The starting design was a 73-residue minibinder whose two helices, joined by a short loop, lay across the strands and N-terminal segment of a polymer-forming cytoskeletal protein from unclassified Gammaproteobacteria. All structures and binding effects described here were computed, not measured.

Target sequence: MKPTLATSLVSEGTSLSGDLKFEKELVVAGSVNGSITCSGDDKGVVKILDGGALIGEINSPMIEIFGKVEATITGTNNIVIGSSANVTGTVRYHKLEVSPGAIINGELVPINELKDKHPQSQEIDDGTKNTTKK

Starting binder sequence: SRYEELLEEYLFIKQMYEMHARVIFQLRAMAARHGDTPNEAELIRDLEEDLKILEEMLQELEEEMRREEERQQ

In silico complex, binder last:
């Protein structure tokens, strides 16, 4: 009898090496050395707790970091870097929230998934229209 | 034995229950210290539903272990 649970956990005190895939939600309270990849839909969430750590890579739609991360981080929807976070590496983001106290050493690289066919905000500006939307 | 198989499953599920409960506690403590985040409410809700599933499984396993213990007497 194996339960079907919504959330995967890397417990405090646990160290994992290798590739970790998850579908909906992953909470990291321990240490991961390798890659974390969301294989599910566009609502996957990874949360690194303030005691958690990751070295390597993260790929997920939504990522929340409160611990120590040394990685290439790709969040295709939203990345939150919390007040206790210590991040080294490249943060590739669509939307980024950074709290006071967060430490980021490296690059912040915007990515664009939804407007490659509609460059409304590019250098070709129609005067006053804008923008907005869409 | 069947009882030993049930006990192994019980202990595994109990460990999962305790880990999920600890994470809920940690998440709430972090929210008090660092503030809420966009995904926190849904994450806690999903963890609480996972706890309900695990609690129901533990209750079923406890009953099965009791029945198996009576059968062996």
């Amino acid at each position: 009898m194996k339960p079907t649970l919504a959330t995967s956990l890397v417990s405090e005190g646990t160290s994992l090496s290798g590739d970790l895939k998850f579908e909906k939600e992953l909470v990291v309270a321990g240490s991961v050395n390798g890659s974390i990849t969301c294989s599910g839909d566009d609502k996957g969430v990874v949360k690194i707790l303030d005691g958690g750590a990751l070295i390597g890579e993260i790929n997920s739609p939504m990522i929340e970091i409160f611990g120590k991360v040394e990685a290439t981080i790709t969040g295709t929807n939203n990345i939150v870097i919390g007040s206790s976070a210590n991040v080294t590496g490249t943060v590739r983001y669509h939307k980024l929230e950074v709290s006071p106290g967060a430490i980021i050493n490296g690059e912040l690289v915007p990515i664009n998934e939804l407007k490659d066919k509609h460059p409304q905000s590019q250098e070709i500006d129609d005067g006053t229209k804008n923008t907005t939307k869409k | 034995s069947r009882y030993e198989e049930l006990l192994e499953e019980y202990l595994f599920i109990k460990q999962m229950y305790e880990m999920h409960a600890r994470v809920i506690f940690q998440l709430r403590a972090m929210a008090a210290r660092h503030g809420d985040t966009p995904n926190e409410a849904e994450l806690i809700r999903d963890l609480e539903e996972d706890l309900k599933i695990l609690e129901e499984m533990l209750q079923e396993l406890e009953e099965e272990m009791r029945r198996e213990e009576e059968r062996q007497q």

The first helix placed His20 and Val23 against target Leu9, and Met30 and His34 against target Phe66. Around the loop, binder Thr37 and Asn39 hydrogen-bonded to target Glu64. On the second helix, Leu43 sat among target Glu25, Val27 and Lys47, while binder Asp50 hydrogen-bonded to the backbone of target Ala6 and Thr7. This design was the initial template for mutation.

The first candidate, H20S/L43N, had much weaker predicted binding. Ser20 hardly reached target Leu9, and Asn43 exchanged the leucine's packing for a hydrogen bond to target Glu25. Binder Glu40 also lost its salt bridge to target Lys47. The new polar contact was probably poor compensation for the lost packing.

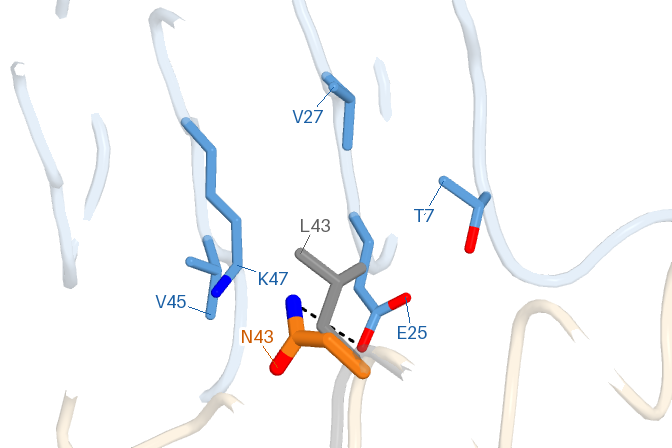
L43N is shown with the old side chain in gray, the new one in orange, and target Thr7, Glu25, Val27, Val45 and Lys47 in blue. Each close-up shows one of several predicted models, with close polar atoms joined by dashes; the text follows the consensus of the predictions, so the two can differ.

E42D/D50F was predicted to be severely harmful. The binder could not be placed reliably, leaving no new contacts to interpret. A phenyl ring cannot make the aspartate's hydrogen bonds to the target backbone, which seemed a likelier cause than shortening binder Glu42 near target Glu25.

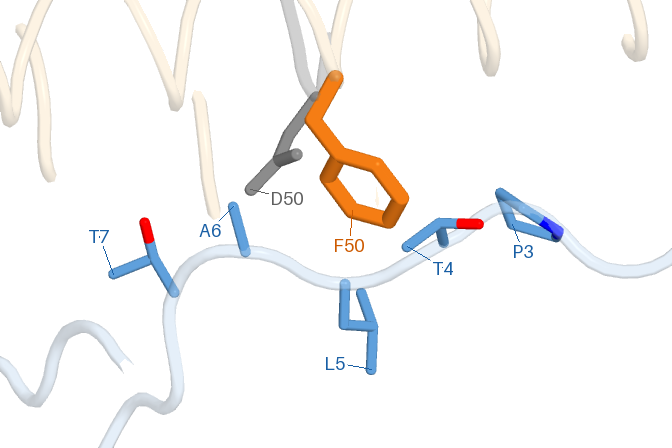
D50F is shown beside target Pro3 through Thr7.

With M19Q/I53N, computed binding stayed about level, and the template was kept. Gln19 hydrogen-bonded to target Ser11, which the methionine had only grazed, while Asn53 gave up the isoleucine's contact with target Leu5. The effects may have cancelled, or both may have been small.

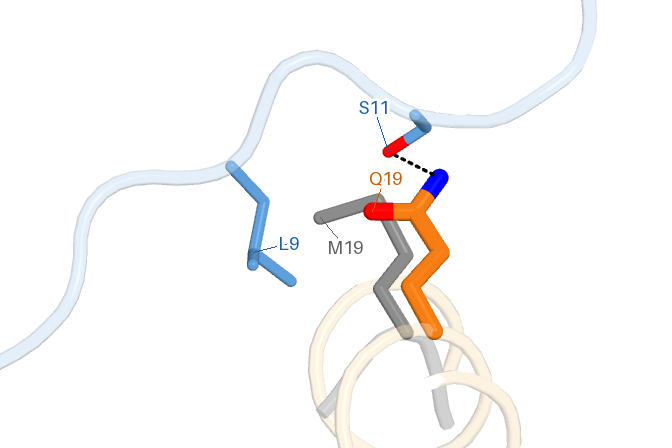
M19Q is shown with target Leu9 and Ser11.

E4D/M16L was predicted to be harmless, but was not adopted. Neither acid at binder position 4 engaged the target. Leu16 lost the methionine's contact with target Pro3, suggesting that this contact contributed little.

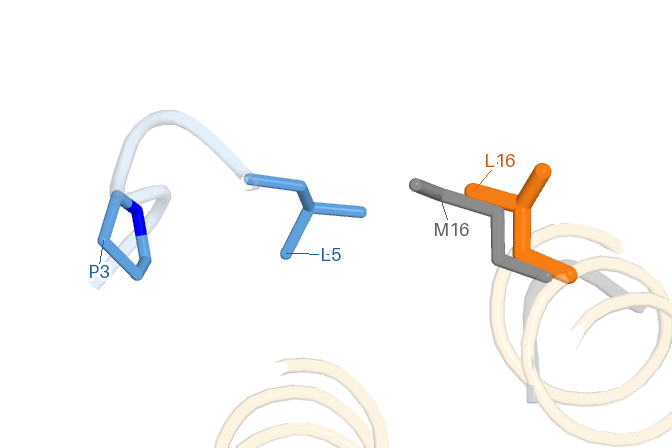
M16L is shown near target Pro3 and Leu5.

H20Y/L47M was predicted to boost binding and became the template. Tyr20 kept the histidine's contact with target Leu9, reached target Leu5 and hydrogen-bonded to the backbone of target Thr7. A ring with a hydroxyl at its tip plausibly suited this mix of hydrophobic side chains and accessible backbone. Met47 rested on target Thr7 as the leucine had, though its share of the gain could not be separated.

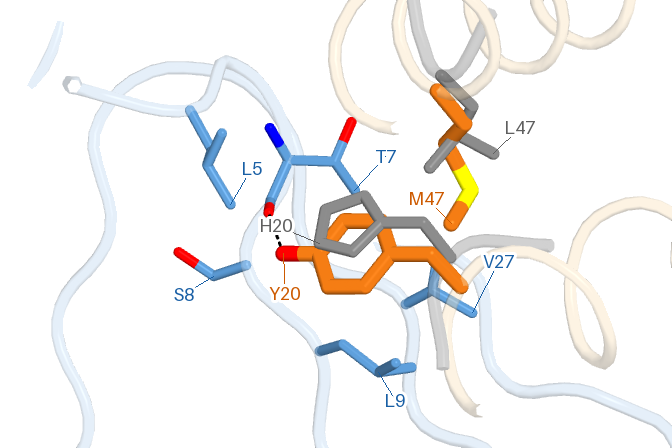
H20Y/L47M is shown with target Leu5, Thr7, Ser8, Leu9 and Val27.

Computed binding went down sharply with Y20Q/D50Y, and no trustworthy arrangement of the complex emerged. Both replaced residues had hydrogen-bonded to the backbone at target Thr7, so the pair may have released that segment from both helices at once.

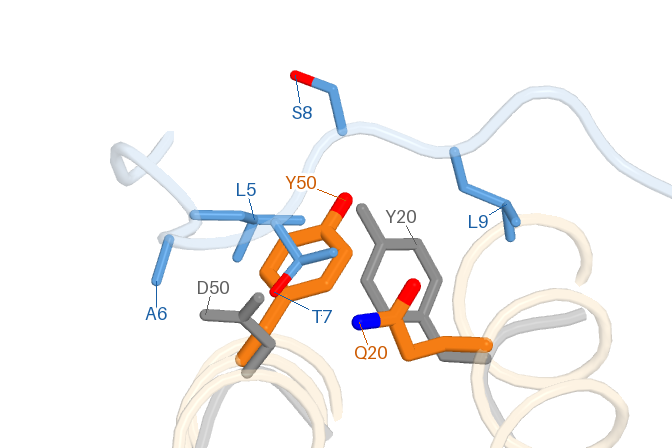
Y20Q/D50Y is laid onto the template's pose beside target Leu5 through Leu9.

For D36P/E40D, predicted binding was stronger, and both mutations were carried forward. The contacts did not explain the gain. Binder position 36 had no stable target contact before or after, and Asp40 kept the salt bridge to target Lys47 while sitting near the like charge of target Glu64. Proline may have stiffened the loop in a useful shape.

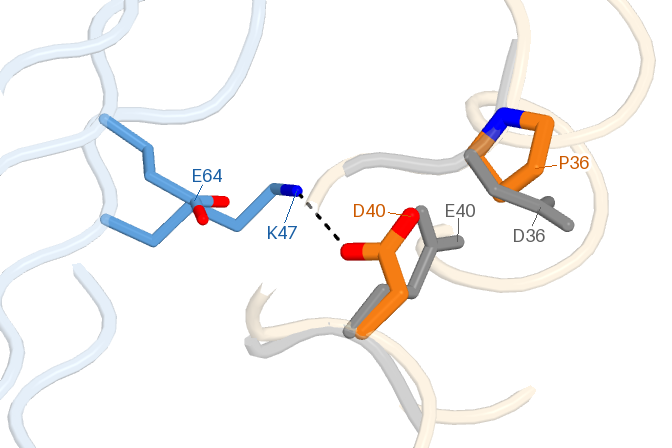
D36P/E40D is shown with target Lys47 and Glu64.

M19Q/H34Y was predicted to be helpful and joined the template. Gln19 again hydrogen-bonded to target Ser11. Tyr34 stayed on target Phe66, traded the histidine's hydrogen bond to target Ser83 for one to target Asp50, and also touched target Ser84. Farther away, binder Glu9 engaged target Met1 and binder Ile13 met target Pro3, so the gain could have had several sources.

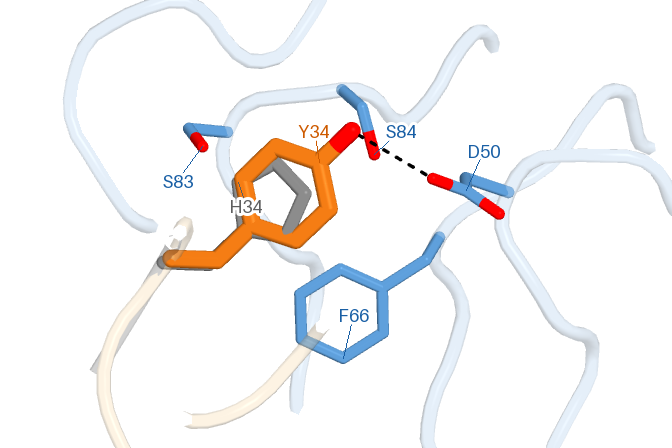
H34Y is shown among target Asp50, Phe66, Ser83 and Ser84.

L27Y/N39R was predicted to diminish binding greatly. Tyr27 spread from target Lys47 onto target Val27 and Leu49. Arg39 formed a salt bridge with target Glu64, but the asparagine's hydrogen bonds, including one involving backbone, were gone. Distant bonds to target Met1 and Ser11 also disappeared, suggesting that the added bulk shifted the binder.

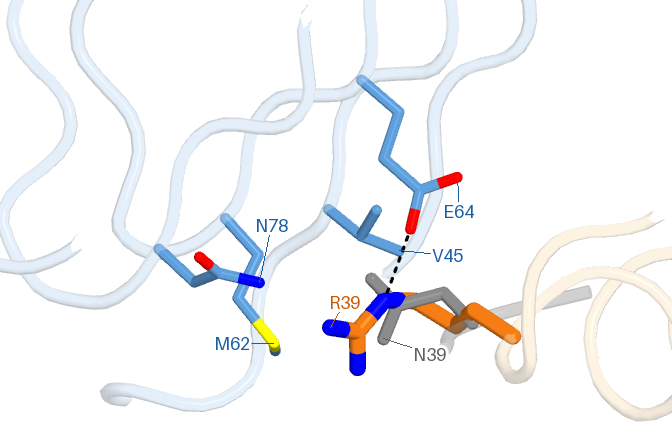
N39R is shown with target Val45, Met62, Glu64 and Asn78.

V23T/D46G left predicted binding essentially unchanged and was set aside. Thr23, similar in shape to valine, still lay against target Leu9. Gly46 lost most of the aspartate's packing and its salt bridge to target Lys24, but also removed a negative charge beside target Glu25, perhaps an even trade.

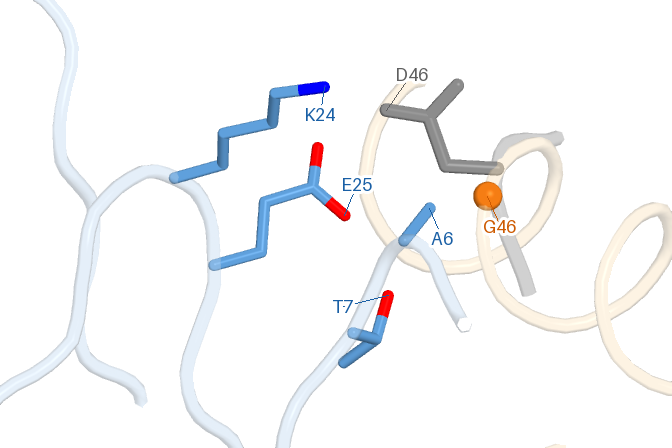
D46G is shown with target Ala6, Thr7, Lys24 and Glu25.

The candidate E9D/N39S was predicted to be harmless, and the template stood. The shorter Asp9 let go of target Met1. Ser39 lost packing against target Val45 and Glu64 yet preserved the hydrogen bonding to the latter, which suggested that those bonds mattered more than the packing.

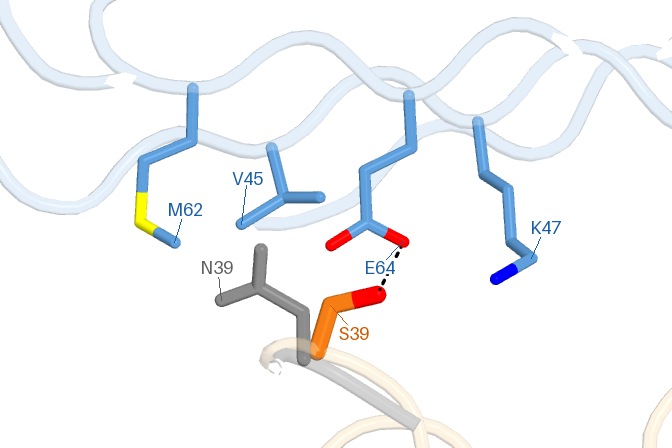
N39S is shown with target Val45, Lys47, Met62 and Glu64.

Predicted binding was far weaker for Y34W/T37P. Trp34 touched target Ser83 but abandoned the tyrosine's contacts with target Asp50, Phe66 and Ser84. Pro37 remained on target Phe66 but, lacking a hydroxyl, lost the threonine's hydrogen bonds to target Lys47 and Glu64. Either change could have loosened this end of the interface.

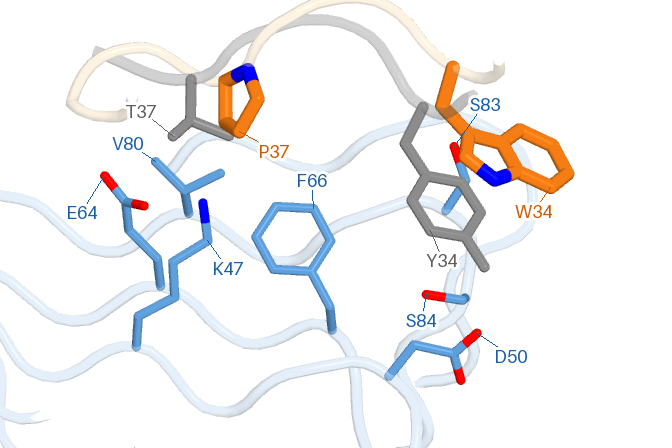
Y34W/T37P is shown with target residues including Lys47, Asp50, Glu64, Phe66 and Ser83.

L43W/M47L sent computed binding steeply down. Leu47 restored the starting residue and still touched target Thr7. Trp43 kept the leucine's neighbours and added target Leu26, Val45 and Val46, but binder Thr37 lost its bond to target Lys47 and binder Glu9 left target Met1. The indole was probably too large to fit without disturbing other contacts.

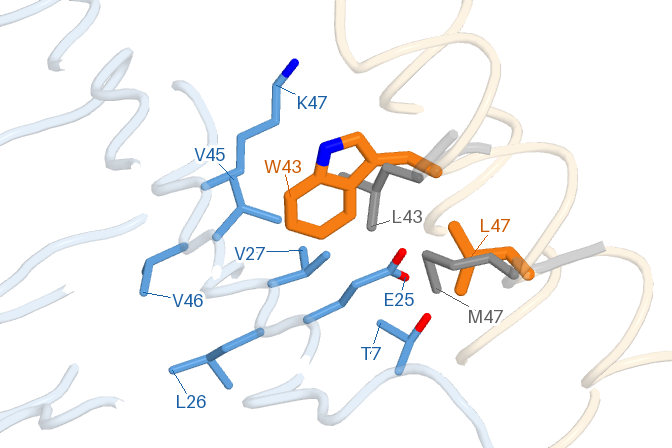
L43W/M47L is shown with target Thr7, Glu25 through Val27, and Val45 through Lys47.

Y34G/N39E was predicted to be very harmful. Gly34 retained none of the ring's contacts, and glycine also tends to destabilize helices. Glu39 touched target Met62 but put a negative charge beside target Glu64, where the asparagine had hydrogen-bonded. Lost packing and repulsion may both have contributed.

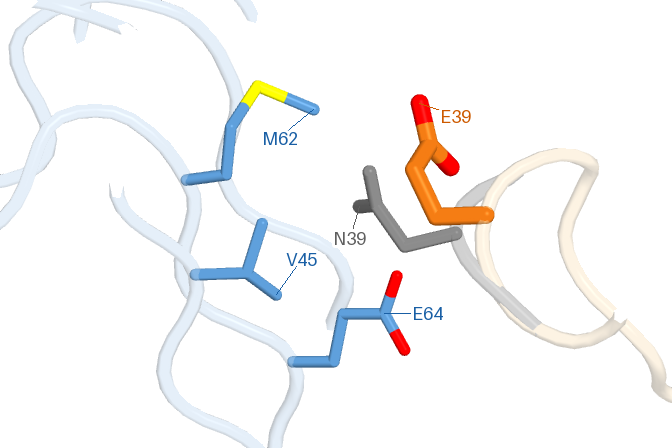
N39E is shown with target Val45, Met62 and Glu64.

Computed binding hardly moved with M16L/L61K, which was not retained. Leu16 left target Pro3 and only brushed target Leu5, while Lys61 lost the leucine's contact with target Met1. Binder Glu9 and Ile13 disengaged too, so the very tip of the target chain appeared dispensable.

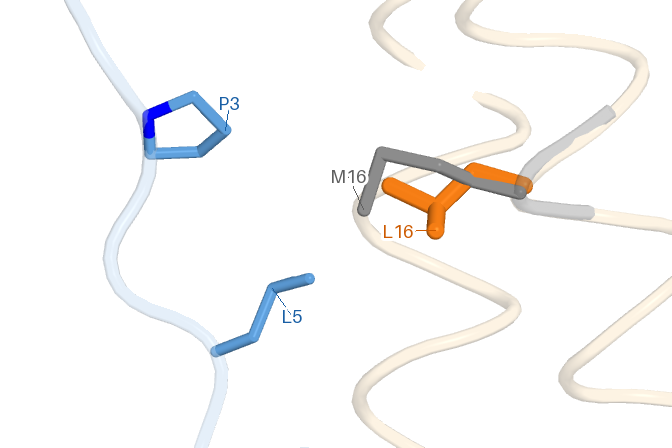
M16L is shown beside target Pro3 and Leu5.

E9D/Y34H made little difference to predicted binding, and the template remained. Asp9 touched target Met1 without the glutamate's hydrogen bond. His34 kept target Phe66 and switched its hydrogen bond from target Asp50 back to target Ser83, while binder Arg33 formed a salt bridge with target Asp50. Either ring thus seemed adequate, a reason not to credit Tyr34 alone for the earlier gain.

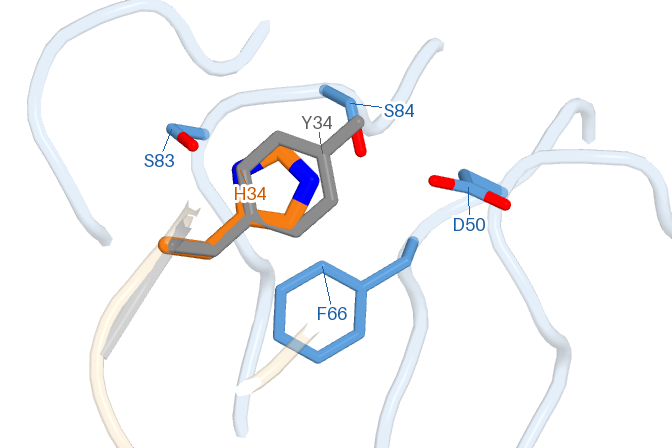
Y34H is shown among target Asp50, Phe66, Ser83 and Ser84.

V23S/D50Y was predicted to diminish binding. Ser23 still contacted target Leu9. Tyr50 lay on target Leu5 without the aspartate's hydrogen bonds to the backbone of target Ala6 and Thr7, and some contacts with target Met1 and Pro3 were lost. Every candidate replacing binder Asp50 had fared worse, which pointed to those backbone bonds, although each carried another mutation.

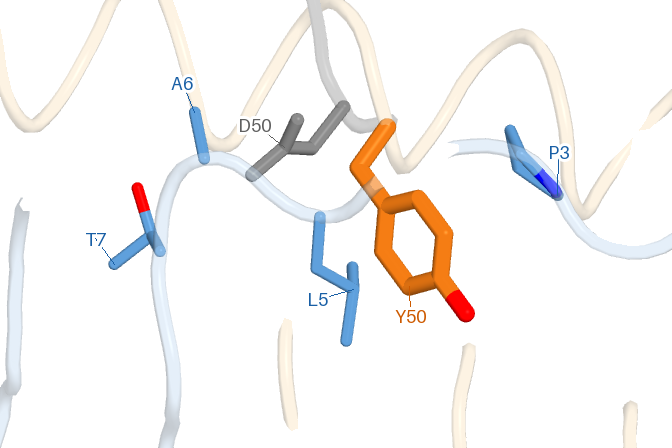
D50Y is shown with target Pro3, Leu5, Ala6 and Thr7.

The best design overall was M19Q/H20Y/H34Y/D36P/E40D/L47M, with a confidently modelled interface and much stronger predicted binding than the start.

Final binder sequence: SRYEELLEEYLFIKQMYEQYARVIFQLRAMAARYGPTPNDAELIRDMEEDLKILEEMLQELEEEMRREEERQQ

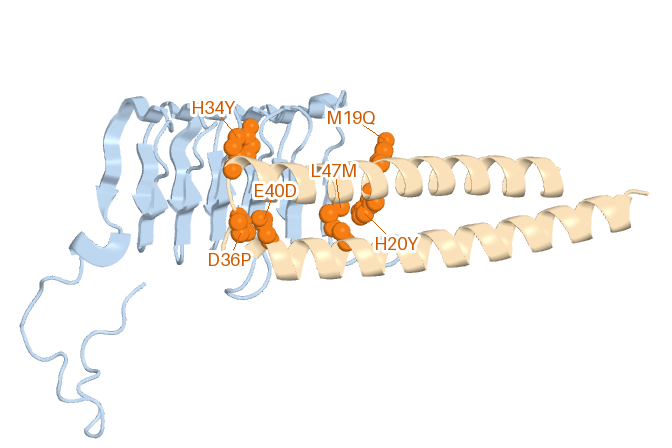
The final complex is shown with the target in pale blue, the binder in pale orange, and side chains that differ from the start as orange spheres.

Taken together, the predictions favored a binder that gripped the backbone of target Ala6 and Thr7, using aspartate at position 50 and a tyrosine at 20 that also covered target Leu5 and Leu9. They favored a medium-sized hydrophobic residue at binder position 43, against target Val27, and tyrosine or histidine at 34, against target Phe66. Around target Lys47 and Glu64, compact polar side chains did best: threonine at binder position 37, asparagine or serine at 39, and an acid at 40. Binder Gln19, Pro36 and Met47 came with improvements, though paired mutations left their individual value uncertain.

Contacts with target Met1 and Pro3 seemed negotiable, as did binder position 46. The changes to avoid, by these predictions, were aromatic replacements for binder Asp50, long charged residues at 39, removal of the ring at 34 or the hydroxyl at 37, small polar residues at 20 and 43, and oversized rings at 27, 34 or 43, even where they touched more of the target.